Side-chain changes in a minibinder against WD repeat domain 11

Target, WD repeat domain 11 (possibly one domain of the protein): MIANGKLAEGVQLLCLIDKAADACRYLQTYGEWNRAAWLAKVRLNPCESSDVLKRWAEHLCSPQVNQKSKAILVLLSLGCFYRVGEMLHSMRQFDRAALFIEACLKYGVMESLTFVAHKLIEAAFLDYARLLRTLGLREGAALWASRAGTAGEALMEELQREERLDYIF

Starting binder, 63 residues: MTPEELVRRVQRYADADLPIEEIEALIYDGVPDDAGEPRPITDDEADDALFQIADILIEAAQR

Here is the predicted structure of the unmutated complex.
Amino acid sequence: MIANGKLAEGVQLLCLIDKAADACRYLQTYGEWNRAAWLAKVRLNPCESSDVLKRWAEHLCSPQVNQKSKAILVLLSLGCFYRVGEMLHSMRQFDRAALFIEACLKYGVMESLTFVAHKLIEAAFLDYARLLRTLGLREGAALWASRAGTAGEALMEELQREERLDYIF
Amino acid sequence: MTPEELVRRVQRYADADLPIEEIEALIYDGVPDDAGEPRPITDDEADDALFQIADILIEAAQR
């Protein structure tokens, strides 16, 4: 309560002396995440605003808050497509993660060359292939497994064995 | 490449209607409550918006 009155005065003062980025951090420290984001929108350059919004997305992802879908919207507004794909996958939305990542690769907004991005791409495609397998969609499972590196090769062999067994039985 | 450049690049390449303005309205302004006053979106509302936006991008990429 008392801190809130002094918070508003501090924010106002910082904005008057052209330190709006510090005001955003001040607001975030006191839990005023929506106000910090709004202030960043109206006062900060794109680079500084991006930093404020990334901190907001991190906060939204925290176990205490756990508003992951809202965090993804914030990250989408920033063009952080790798992080969005990673979050969709971590939420076990394997169909959305794989299809989103594929779209990003087609449009060149997600690079496959870094070790970290390559691992996410393979994991997402593999987990989607596994989902398709559990649904009985063998052709789709094989397609996505073929794009999932070494682990996908093992899955393709399993799918071929299942196909032969279905044919016999 | 900055995040803003990435978003513009996706919009240009896909000629997709990635609704950046609607996304920004949702995260900054929220939605009206019963009295017409702005309130922050819930995570369920964010999830609904996320699926619609993801479907738009996926459909554009498949053309």

The site was largely helical. The binder's second helix lay against target residues L73, V74 and S77 and reached a patch around W38. Its third helix ran from the target's polar Q67, S69 and K70 to the hydrophobic L99, F100 and A103, while its first helix met the target's Y107. All structures and rankings were computed predictions, not measurements.

1. The first variant changed E to Y at position 4, A to Q at position 14 and Y to F at position 28. Only Y28, in the second helix, had steady contacts, with the target's A37, W38, K41 and L53. The variant ranked worse. F28 kept those neighbours and added a backbone hydrogen bond with target W38, while Q14 grazed target Y107 and V109. The missing hydroxyl or either first-helix change could have been responsible.

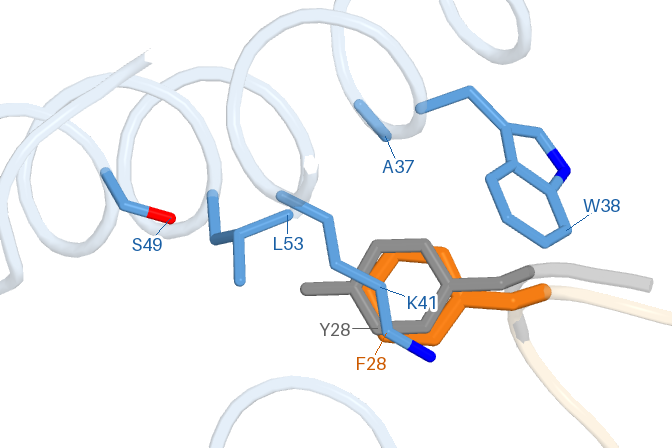
Y to F at position 28, with the old side chain gray, the new one orange, and target residues including A37, W38, K41 and L53 blue. Here and below, any dashes link polar atoms that lie close in one sampled model; the text goes by what most predictions agree on, which may be fewer bonds.

2. Next came V to I at position 10, I to A at position 53 and D to Q at position 55. The binder's I53 had lightly touched target L73 and L76, and the other two had no steady partner. The ranking was worse. A53 brushed only target L76, so shortening it may have loosened the hydrophobic packing.

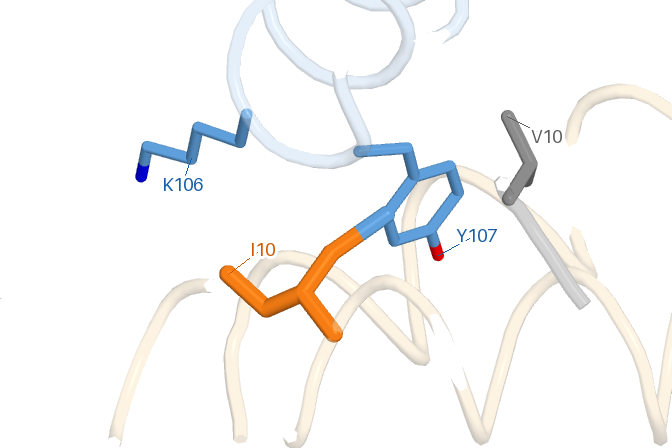
V to I at position 10 near target K106 and Y107, with the old binder laid onto the new pose.

3. The third helix received D to E at position 43, L to I at position 50 and D to Y at position 55. The binder's D43 had hydrogen-bonded to the backbone of target S69 and K70, and its L50 had rested on target I72. This variant probably ranked worse. E43 and I50 both found additional partners, but the binder shifted, separating its A46 from target K70 and breaking the bond from its D47 to target S69. Those losses may have outweighed the gains.

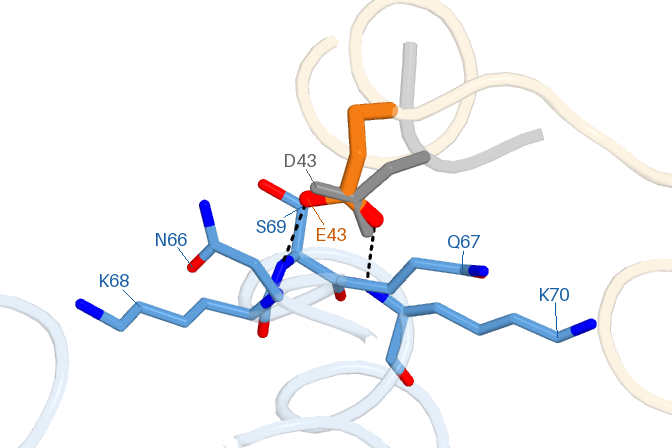
D to E at position 43 beside target Q67, K68, S69 and K70.

4. This variant combined R to K at position 9, I to S at position 23 and A to D at position 61. On the target, R9 had skimmed G108 and V109, I23 had met L73 and S77, and A61 had met A103 and Y107. It was probably worse in rank. K9 lost contact, S23 kept its neighbours, and D61 traded its own for a salt bridge with target K106. Polar groups may have been a poor exchange on these largely nonpolar surfaces.

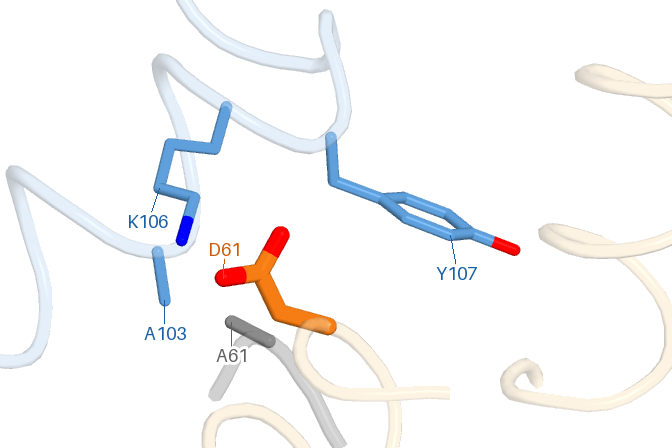
A to D at position 61 with target A103, K106 and Y107.

5. The changes were D to W at position 29, A to L at position 60 and A to T at position 61. D29 had grazed target W38, the backbone of A60 had bonded to target Y107, and A61 had sat against target A103 and Y107. The result ranked worse. W29 lay against target W38 and L60 kept the backbone bond, but T61 lost target Y107 while gaining a backbone bond with K106. A branched residue may have fitted position 61 less well than alanine.

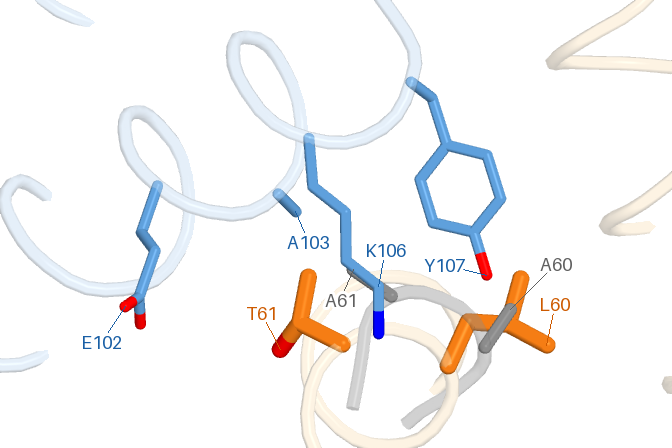
A to T at position 61 and A to L at position 60 with target E102, A103, K106 and Y107.

6. L to H at position 6 was joined by F to L at position 51 and Q to E at position 62. Of these, only F51 had a steady partner, target R96. The variant ranked far worse, and the binder could not be placed reliably on the target. No contacts were therefore available to explain the drop.

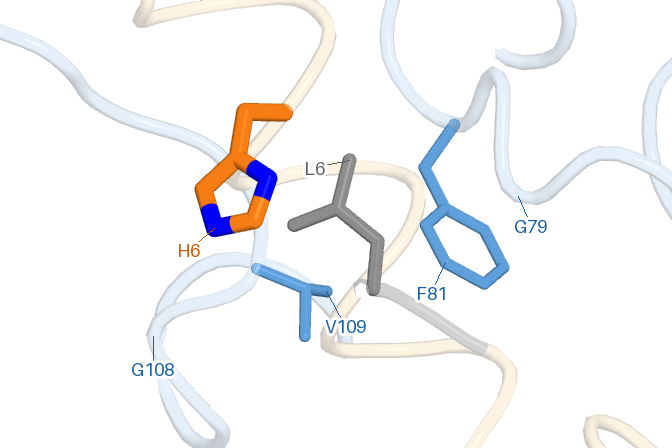
L to H at position 6, laid onto the earlier pose, near target G79, F81, G108 and V109.

7. V to I at position 7 and D to E at position 47 accompanied Y to F at position 28. V7 had no steady contact, D47 had hydrogen-bonded to target S69, and Y28 had occupied the patch around target W38. It ranked worse than the starting design. F28 held its contacts, but E47 lost the hydrogen bond. Both variants with F28 had now fallen behind, hinting at a use for the hydroxyl, though neither isolated it.

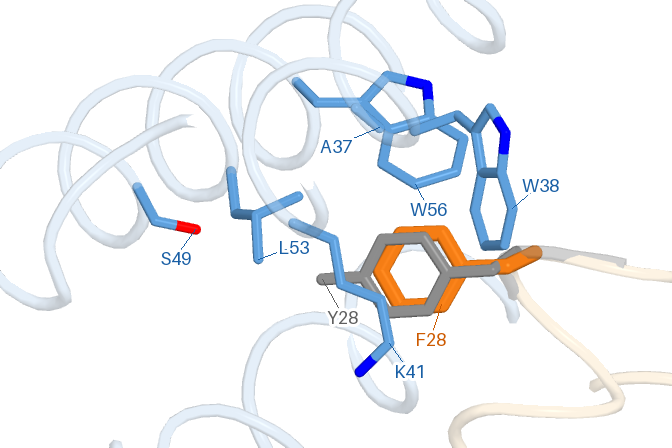
Y to F at position 28 among target A37, W38, K41, L53 and W56.

8. A single change, A to L at position 54, replaced a third-helix residue that had no steady target contact. The variant ranked better and became the best design so far. L54 reached target L88, R96 and F100, and the binder's L50 gained contact with target S69 and L73. Leucine probably filled a mostly hydrophobic space that alanine was too short to occupy.

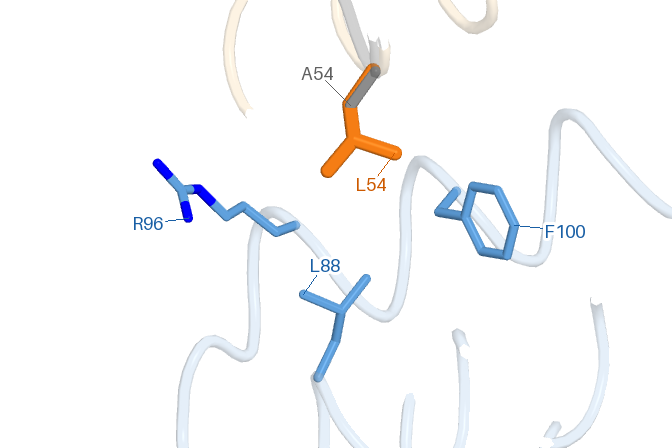
A to L at position 54 with target L88, R96 and F100.

9. With L54 carried forward, the next variant changed I to R at position 41, L to N at position 50 and A to V at position 61. The loop residue I41 had leaned on target K70, L50 on target S69, I72 and L73, and A61 on target A103 and Y107. The ranking was far worse, with no dependable model of the complex. Plausible causes included a positive charge beside a lysine, an amide on a hydrophobic surface and crowding at position 61.

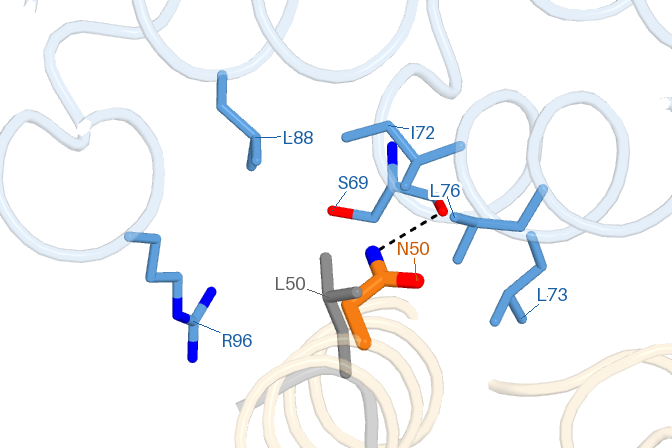
L to N at position 50 with target S69, I72, L73 and L76.

10. A to P at position 16 altered a first-helix residue that lay against target Y107. The variant ranked about the same and was not kept. P16 had no steady contact, which suggested that this design depended little on the alanine.

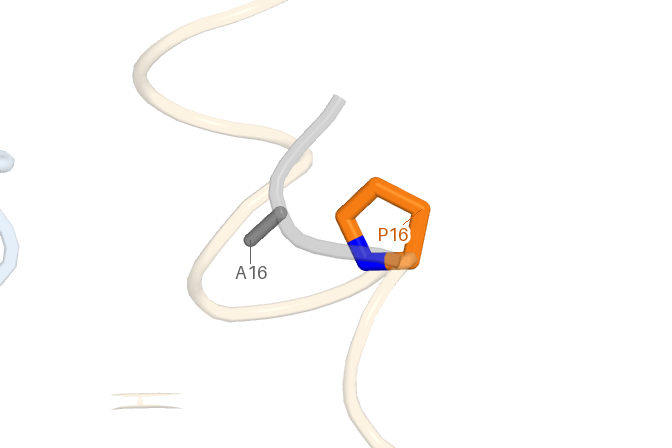
A to P at position 16, with the old binder laid onto the new pose and no target residue close enough to draw.

11. Here the changes were R to L at position 12, D to R at position 47 and I to L at position 53. R12 had only brushed target Y107, and I53 target L73 and L76, whereas D47 had a hydrogen bond to target S69 and a salt bridge with target R96. This combination ranked better, and all three were carried forward. L12 settled against target F81 and Y107, and the binder's R8 and R9 also engaged the target. R47 lost both polar bonds and L53 remained marginal, so the new first-helix packing seemed the likeliest source of the gain, although it was not tested alone.

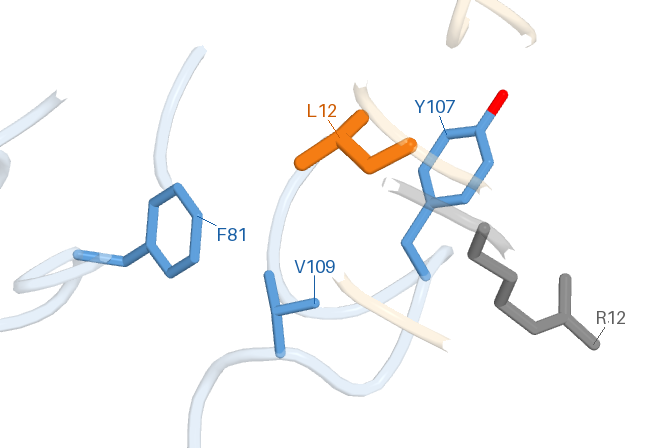
R to L at position 12 with target F81, Y107 and V109, the old binder laid onto the new pose.

12. R to Y at position 9 came with A to S at position 49 and A to Y at position 60. R9 had bonded to the backbone of target L78 and lain against target F81, while the alanines had grazed target L73 and Y107, respectively. The variant ranked far worse and gave no trustworthy placement. Losing the arginine's contacts or adding two bulky rings might have been the cause.

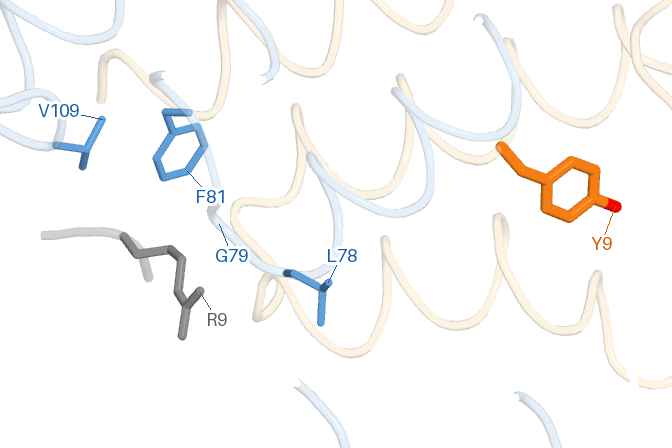
R to Y at position 9, laid onto the earlier pose, with target L78, G79, F81 and V109.

13. Each helix received a change: Y to W at position 13, I to T at position 23 and F to K at position 51. Y13 had bonded to the backbone of target L76 and touched target F81, I23 had skimmed target L73, and F51 had rested on target Q93 and R96. Ranking better, this became the best design so far. W13 kept the hydrogen bond and covered target L76 and S77, while the binder's Q11 and A16 engaged target Y107. T23 and K51 made little or no contact, so the changes together may have seated the first helix more favorably.

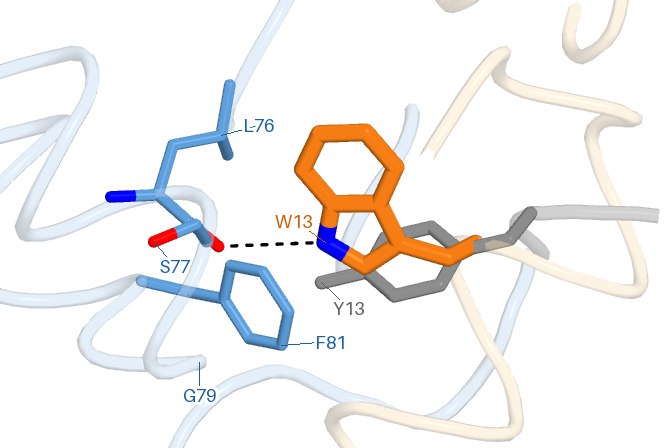
Y to W at position 13 with target L76, S77, G79 and F81.

14. A to P at position 16 was tried on this new background, where A16 again lay against target Y107. This time it ranked far worse. P16 lost that contact, and the binder's Q11 lost both its bond to the backbone of target Y107 and its contact with target V109. Proline lacks the amide hydrogen used in helical bonding, and any distortion probably cost more now that the first helix carried more of the interface.

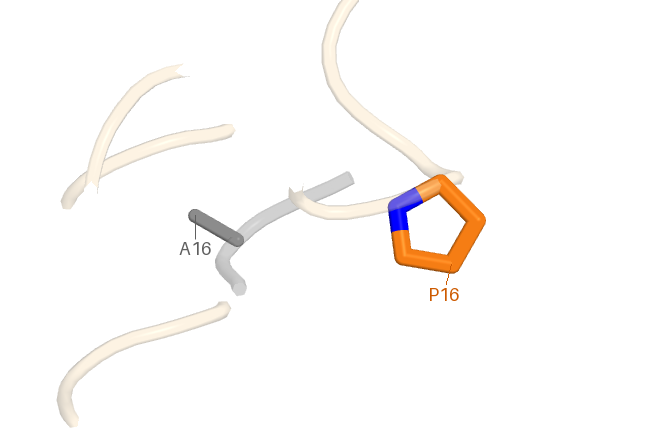
A to P at position 16, with the old binder overlaid on the new pose and no target residue within drawing range.

15. K to E at position 51 reversed the charge of a residue that had been in slight contact with target R96. The ranking was essentially unchanged, and K51 stayed. E51 formed a salt bridge with that arginine, but the cost of drawing both charges away from water may have cancelled the benefit.

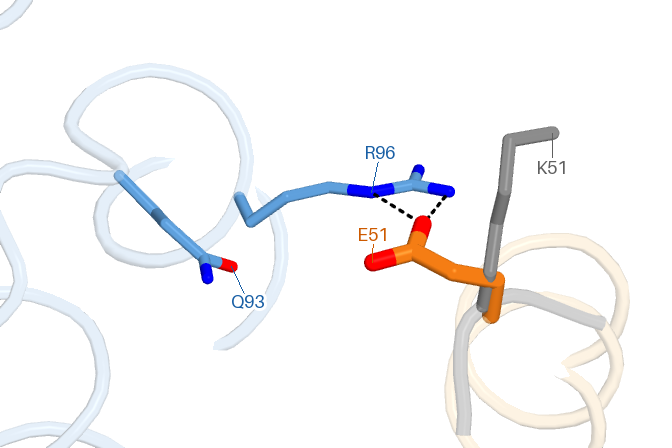
K to E at position 51 with target Q93 and R96.

16. L to R at position 12 was combined with D to R at position 15 and D to E at position 43. L12 had contacted target F81, Y107 and V109, D15 had touched target Y107, and D43 had bonded to the backbone of target S69 and K70. The variant ranked far worse. Neither arginine held a steady contact and the binder's Q11 lost its partners, whereas E43 added hydrogen bonds. The loss thus probably arose in the first helix, consistent with the reading of variant 11.

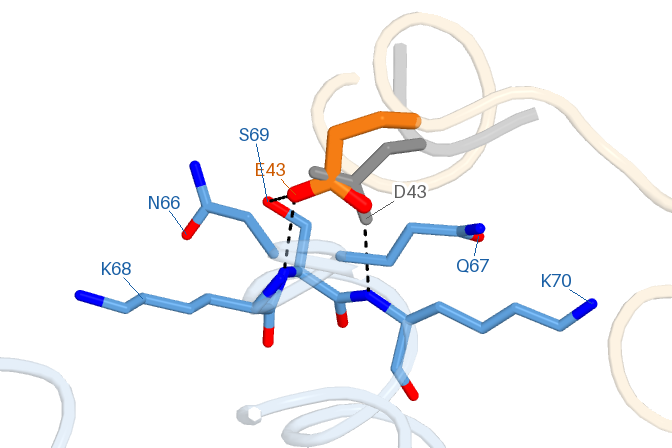
D to E at position 43 with target N66, Q67, K68, S69 and K70.

The best design overall was variant 13: MTPEELVRRVQLWADADLPIEETEALIYDGVPDDAGEPRPITDDEARDALKQLLDILIEAAQR

It differed from the start by L12, W13, T23, R47, K51, L53 and L54. It ranked far better than the starting design, and its interface was predicted with confidence.

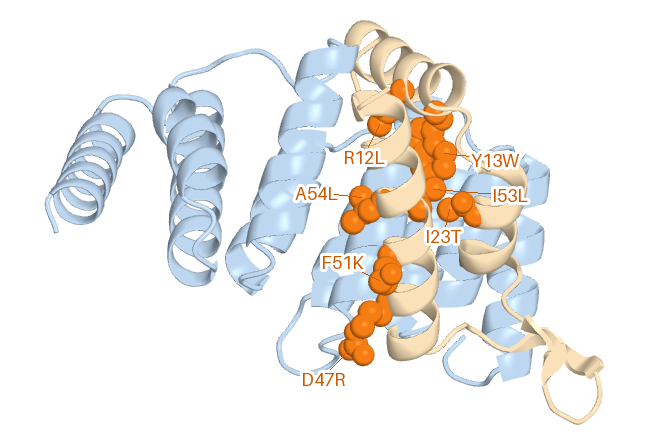
The final complex, with the target pale blue, the binder pale orange and the side chains that differ from the start as orange spheres.

The predictions favored hydrophobic side chains that reached the target's nonpolar patches. The clearest case was leucine at binder position 54, against target L88 and F100. Combined changes also supported leucine at 12, against target F81, Y107 and V109, and tryptophan at 13, which offered both a broad ring and a hydrogen bond to the backbone of target L76. The best design retained nonpolar residues at 27, 41, 50, 57 and 58, tyrosine at 28, small alanines at 16 and 61, and aspartate at 43 to accept hydrogen bonds from the target backbone.

Salt bridges to target R96 appeared dispensable. The predictions disfavored proline at 16 once the first helix was closely engaged. Less certainly, since these changes came in groups, they argued against arginine at 12, 15 or 41, tyrosine at 9, phenylalanine at 28, a polar residue at 50 and larger residues at 61.